# Substitutions in a nanobody against an ACT domain

The surface considered here spans a helix, neighboring strands and connecting loops of an ACT domain-containing protein from Eubacteriales. It mixes hydrophobic, polar and charged side chains. All structures and binding effects below are computed predictions, not experimental findings.

Target sequence: MERTLRAFIPNEPEVMMRVLALLKRKGYQMSKILMEESTMEAGAWLHITFNAESPLFSGAVNTLCKVVDVSAVEEVD

Starting nanobody: QVQLQESGGGLVQAGGSLRLSCAVSGSNIRILMVGWYRQAPGKQREFVASIKSGGTINYRDSVKGRFTISRDNAKNTVYLQMNSLKPEDTAVYYCNALVQDLDNPDDYGLYWGQGTQVTVSS

Folding the sequences together gives this model.
């Protein structure tokens, strides 16, 4: 079953690329990727949907939580 | 079941300080991240600060240097020390926690507290 995380990051291409590259290196297959700039504060929500063949979802959550520039992580429906 | 309880809010004059607490309870859980958010009447909830299990801390730019987030792992409690308070800091402050259920380790939940009012008068 597909599951979606969103992470709050600086609205900088380098940060997004680093997050995605890290998840790819750990074997995550991402079926949807959406970056939504925040109008309320500097930064963006990066939405990542993982397909059913990805490693355990818990590993993706832990990976995002360890990235210095990720200030929030939430699972979304 | 996971529950969050904020405390420490109140009325304070501008320039003053308050310390908020967020106590997280639950059996067989791992707390991955605790965040503080705030919401003033008629406005959207906004991020204030977060602390991750690995110790990484992030702040909203407008509170950097004035607010300090910290944790006491023995008590599963996260604190927000708010110094040099300004009237624009007036809001209900909420904590949330991203929590892993160790009985079902691929299950994650985001839990919110009920909020604590902070009022800063000029």
């Amino acid at each position: 079953m597909e599951r979606t995380l969103r992470a709050f990051i600086p609205n900088e291409p380098e940060v997004m690329m680093r997050v995605l590259a890290l998840l790819k290196r750990k074997g995550y297959q991402m079926s949807k990727i959406l970056m939504e700039e925040s109008t309320m504060e500097a930064g963006a929500w990066l939405h990542i949907t993982f397909n059913a063949e990805s490693p355990l979802f818990s590993g993706a959550v832990n990976t995002l939580c360890k990235v210095v520039d990720v200030s929030a992580v939430e699972e979304v429906d | 079941q996971v529950q969050l309880q904020e405390s420490g809010g109140g009325l304070v004059q501008a320039g003053g300080s308050l310390r908020l607490s967020c106590a997280v309870s639950g059996s067989n859980i791992r707390i991955l991240m605790v965040g503080w958010y705030r919401q003033a009447p008629g406005k959207q909830r906004e991020f204030v600060a977060s602390i991750k299990s690995g110790g990484t801390i992030n702040y909203r730019d407008s509170v950097k240097g004035r607010f300090t987030i910290s944790r006491d792992n023995a008590k599963n409690t996260v604190y927000l020390q708010m110094n040099s308070l300004k009237p624009e800091d007036t809001a209900v402050y909420y904590c949330n926690a991203l929590v892993q259920d160790l009985d079902n380790p691929d299950d994650y939940g985001l839990y919110w507290g009920q909020g604590t009012q902070v009022t800063v008068s000029s």

Numbering runs sequentially along each chain, without an antibody scheme. Each design was built on, and compared with, the best so far, called the incumbent. Substitutions always belong to the binder. The first incumbent was the starting nanobody, which could not be placed reliably on the target.

## Design 1

N58S shortened a polar CDR2 residue with no established contacts. For predicted binding, it was neither a gain nor a loss. The pose remained uncertain, and the substitution was dropped.

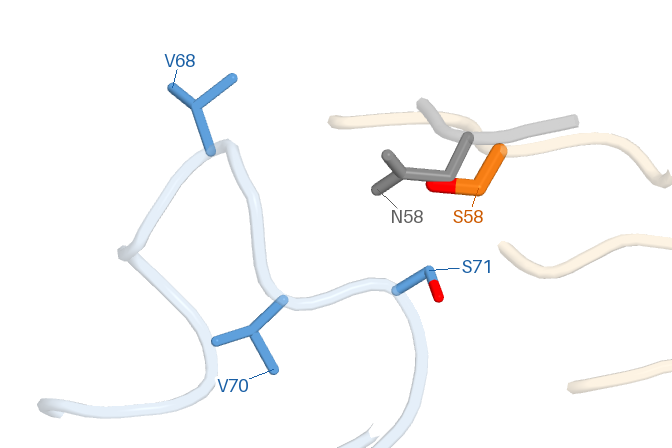
N58S near target V68, V70 and S71, with the old side chain gray, the new one orange and target residues blue. In every panel, a dashed line is a polar contact in that particular model; the text goes by what most predictions agree on, which may be fewer bonds.

## Design 2

K52F/P105L replaced a CDR2 lysine and a CDR3 proline, neither with known partners. The prediction flagged a possible affinity loss. No dependable pose emerged to explain it, and the starting sequence stayed.

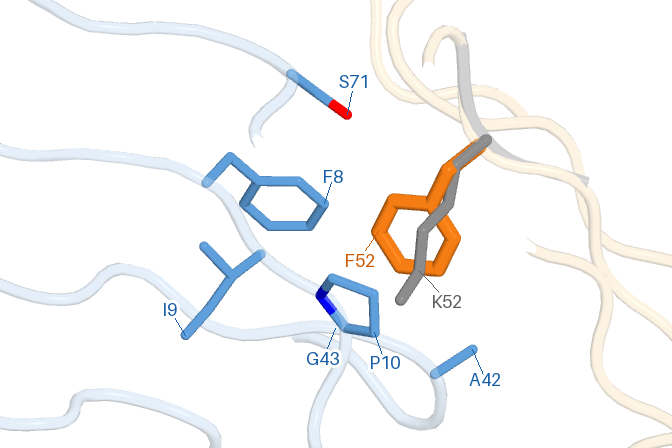
K52F with target F8, I9, P10 and S71.

## Design 3

L32P/L98R exchanged leucines in CDR1 and CDR3, whose contacts were unknown. The pair likely made a looser binder, again without a settled pose. Proline restricts the backbone and arginine adds charge, but neither could be singled out.

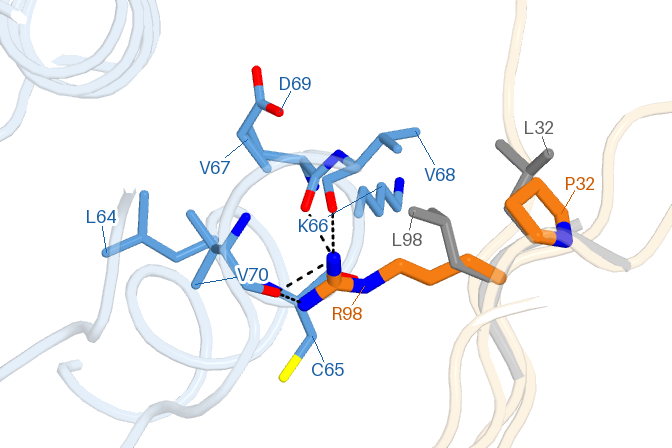
L32P/L98R with the target stretch from L64 to V70.

## Design 4

L32V/Y108R shrank the CDR1 leucine and replaced a CDR3 tyrosine, also without defined contacts. Carrying both, the modelled complex appeared less stable than the incumbent. Its geometry was too uncertain to show why.

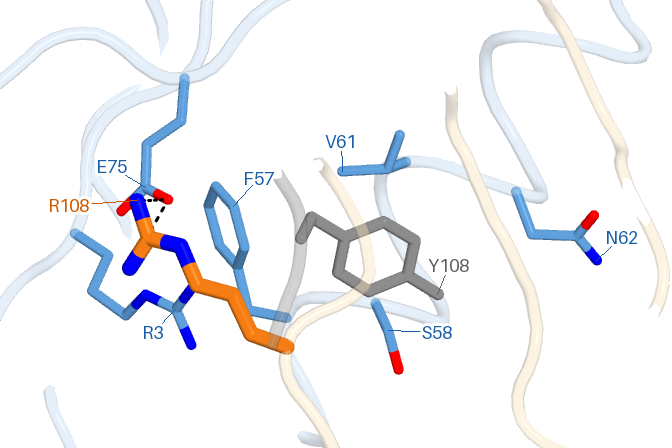
Y108R with target R3, F57, S58 and V61.

## Design 5

Y108I swapped that tyrosine alone for a branched hydrophobic residue. Predicted binding was about level with the incumbent, which stayed. Isoleucine here was not enough to establish a pose.

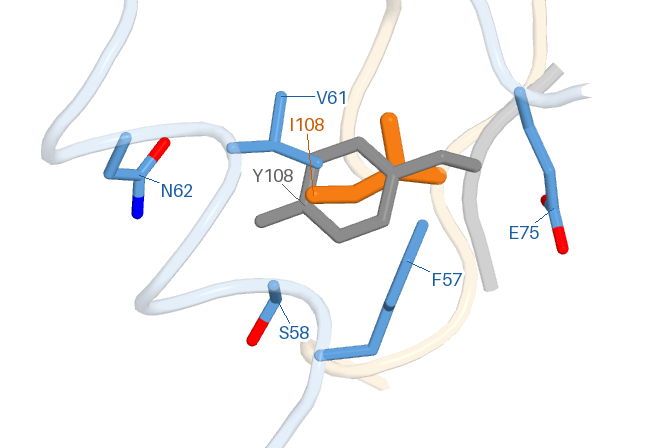
Y108I with target F57, S58 and V61.

## Design 6

D106E/Y108F lengthened an acidic side chain and removed the tyrosine hydroxyl in the still unplaced CDR3. The model flagged a large possible affinity gain, and this design became the incumbent.

A credible interface now appeared. Binder E106 lay against target L56, F57 and S58, hydrogen bonding to the backbone of F57 and S58 and to the S58 side chain. Its own backbone bonded to target R3. Binder F108 rested on target F57, S58 and V61.

Glutamate's extra reach may have let it cap the start of the helix, where backbone NH groups lack partners, while phenylalanine covered the adjoining hydrophobic surface. Neither substitution was tested alone.

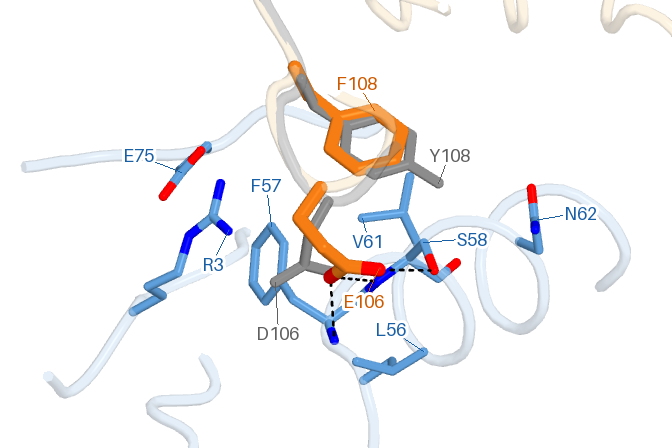
D106E/Y108F with target R3, L56, F57, S58 and V61.

## Design 7

K52V replaced a lysine that now leaned on target C65 and hydrogen bonded to the backbone of V67 and V70. It likely made a far looser binder, and the pose was no longer reliable. Lysine's long arm can deliver a positive group to exposed backbone carbonyls, whereas valine has neither the reach nor the donor. Made alone, this substitution marked K52 as a probable anchor.

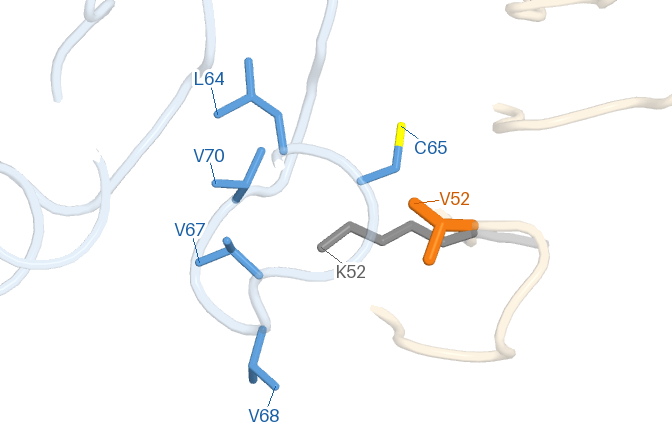
K52V with target C65, V67 and V70.

## Design 8

L32I/F108E altered a leucine that grazed target V61, N62 and C65, and the ring covering F57, S58 and V61. The computed complex appeared much less stable than the incumbent and had no trustworthy pose. A carboxylate on that largely hydrophobic patch was a plausible cause, though L32I may have contributed.

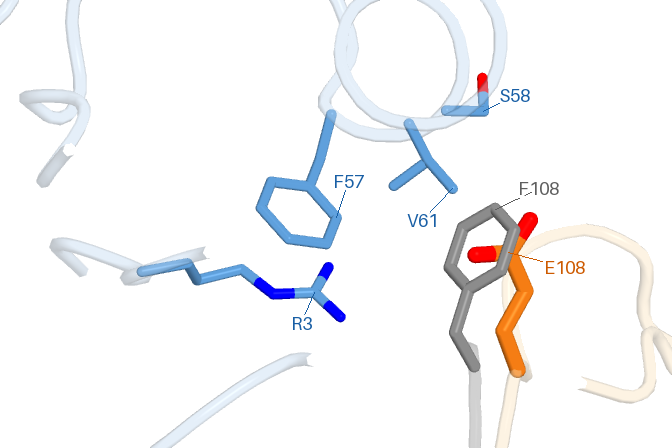
F108E with target R3, F57, S58 and V61.

## Design 9

K52W/F108K changed both the lysine bonded to the target loop and the ring on the helix. For predicted binding, this was a large step backward, leaving no clear pose. Tryptophan probably could not reproduce lysine's hydrogen bonds, and lysine seemed a poor stand-in for a flat, nonpolar ring.

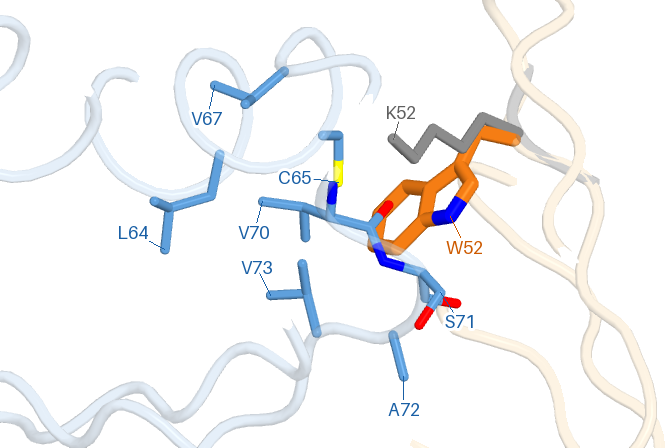
K52W with target C65, V67, V70 and S71.

## Design 10

F108G/L110S removed the same ring and shortened a CDR3 leucine lying against target E74. A possible affinity loss was flagged, so the incumbent stayed.

A pose survived, but contacts shifted. Binder G108 made a backbone hydrogen bond to target R3, S110 met E75, and R45 formed a salt bridge with E74. Binder F47 and T56 lost their packing on target S71 and V68. The new contacts apparently did not repay those lost.

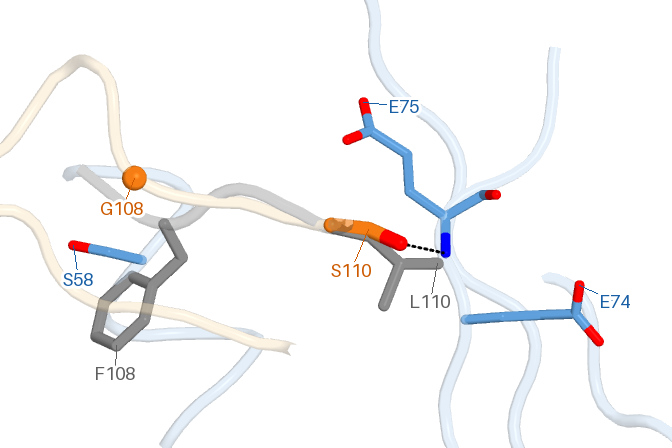
F108G/L110S with target S58, E74 and E75.

## Design 11

E106I/D107S replaced the glutamate bonded to target F57 and S58, and an aspartate that only brushed R3. The pair likely made a much looser binder, which could not be placed with confidence. Isoleucine's side chain cannot accept hydrogen bonds, consistent with a capping role for E106, although losing the neighboring charge could also have mattered.

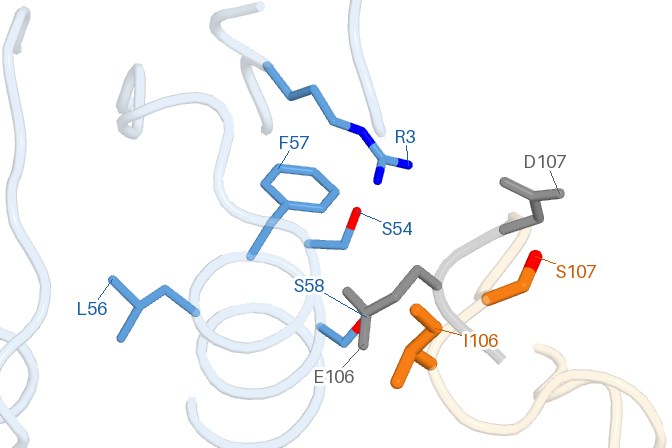
E106I/D107S with target R3, L56, F57 and S58.

## Design 12

T56H/L110T changed a CDR2 threonine touching target V68 and the leucine against E74. With both, the predicted complex appeared more stable, and it became the incumbent.

The new residues kept the same partners, while binder Q44 and E106 lost packing on target M40 and F57, respectively. Histidine may cover V68 better, and threonine may suit an acidic neighbor, but the contacts did not explain the gain.

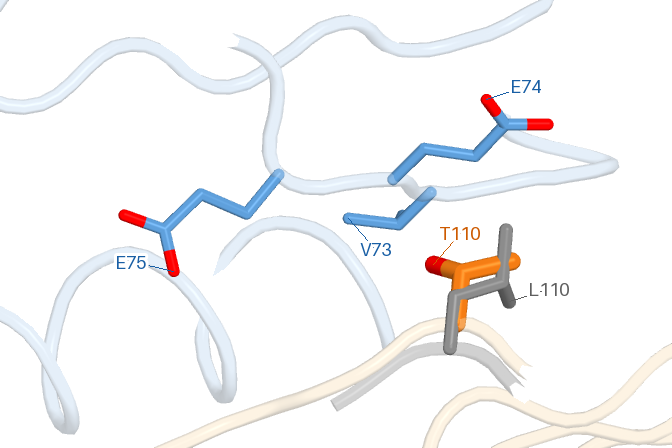
L110T with target V73, E74 and E75.

## Design 13

L32E/N96L altered two residues in slight contact, the first with target V61, N62 and C65 and the second with E74. Predicted binding took a large step backward.

Binder E32 still only skimmed target V61 and C65. Binder L96 packed against target E74, and Y37 hydrogen bonded to it, but T110 lost that contact. Hydrogen bonds from binder R30 to target N62 and from N58 to the V68 backbone disappeared. Placing charge beside hydrophobic residues, and leucine beside a charge, may both have been costly.

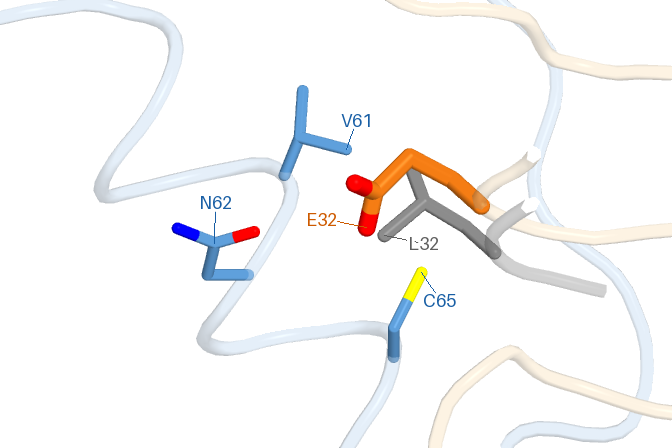
L32E with target V61, N62 and C65.

## Design 14

H56L/T110H revisited the residues against target V68 and E74. The model flagged a possible affinity loss, and the incumbent stayed.

Binder L56 touched target K66 as well as V68, and H110 kept E74 while hydrogen bonding to the V73 backbone. However, binder K52 lost its bond to the backbone of target C65. Disturbing that anchor may have outweighed the additions.

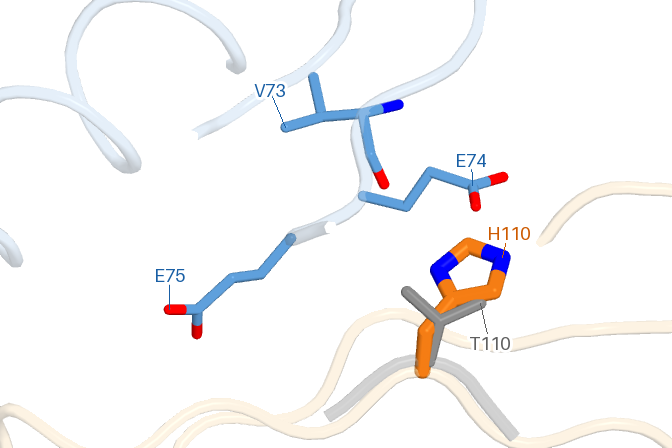
T110H with target V73, E74 and E75.

## Design 15

L98A/F108R trimmed a CDR3 leucine resting on target V73 and replaced the ring on F57, S58 and V61. The pair likely made a far looser binder, with no dependable pose. Both changes gave up hydrophobic surface, and either could have been responsible.

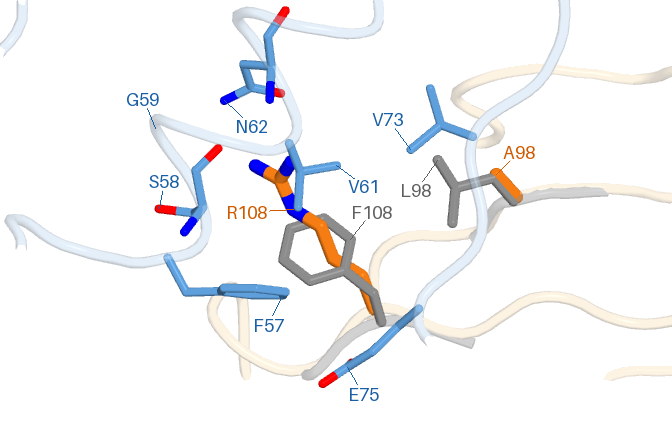
L98A/F108R with target F57, S58, V61 and V73.

## Design 16

L98F enlarged the leucine on target V73. Carrying it, the modelled complex appeared more stable, and this design became the incumbent.

Binder F98 reached target V61, C65, V73 and E74, and L32 settled against C65, although R30 lost its hydrogen bond to target N62. The gain belonged to this single substitution, whose ring probably filled space between helix and strand that leucine had left open.

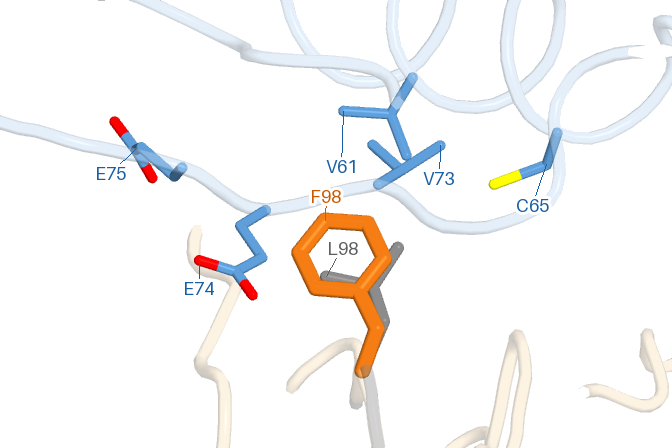
L98F with target V61, C65, V73 and E74.

## Design 17

H56F/F108N replaced the histidine on target V68 and the ring on F57, S58 and V61. For predicted binding, it was a large step backward.

Binder F56 found no steady partner, while N108 instead hydrogen bonded to target N62 and touched C65. Binder E106 lost its packing on target L56 and its bonds to R3 and the F57 backbone. This suggested that F108 had helped position E106, though H56F may have shared the blame.

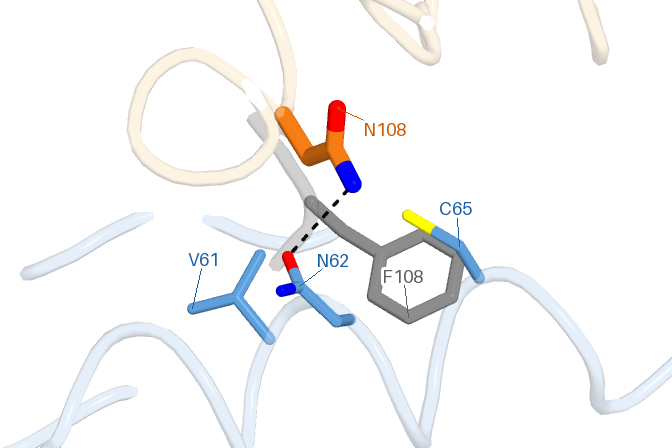
F108N with target V61, N62 and C65.

## What this target wants

Design 16 was the best overall, carrying T56H/L98F/D106E/Y108F/L110T. It had a confidently modelled interface and far better predicted binding than the starting nanobody.

Final sequence: QVQLQESGGGLVQAGGSLRLSCAVSGSNIRILMVGWYRQAPGKQREFVASIKSGGHINYRDSVKGRFTISRDNAKNTVYLQMNSLKPEDTAVYYCNAFVQDLDNPEDFGTYWGQGTQVTVSS

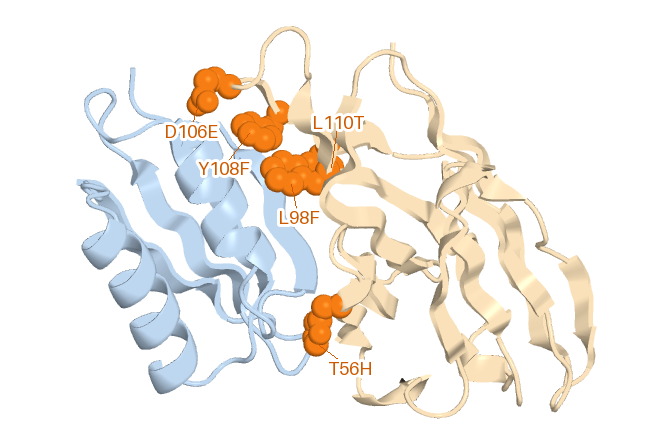
The final complex, with the target pale blue, the binder pale orange and substituted side chains as orange spheres.

The predictions favor polar anchors flanking a hydrophobic center. Binder position 52 suits lysine, which reaches the backbone of target C65, V67 and V70. Position 106 suits glutamate, hydrogen bonded at target F57 and S58. Between them, phenylalanines at 98 and 108 cover the helix and adjoining strand around target V61 and V73.

Histidine at binder position 56 and threonine at 110 are favored as a pair. Supporting contacts include binder M33 on target A72 and V73, F47 on F8 and S71, and an R60 salt bridge to E41, none of them tested by substitution.

The predictions argue against hydrophobic replacements for either anchor, and against charged or small residues at 98 and 108, though most of that evidence came from paired substitutions. New hydrogen bonds elsewhere did not rescue designs that disturbed these positions.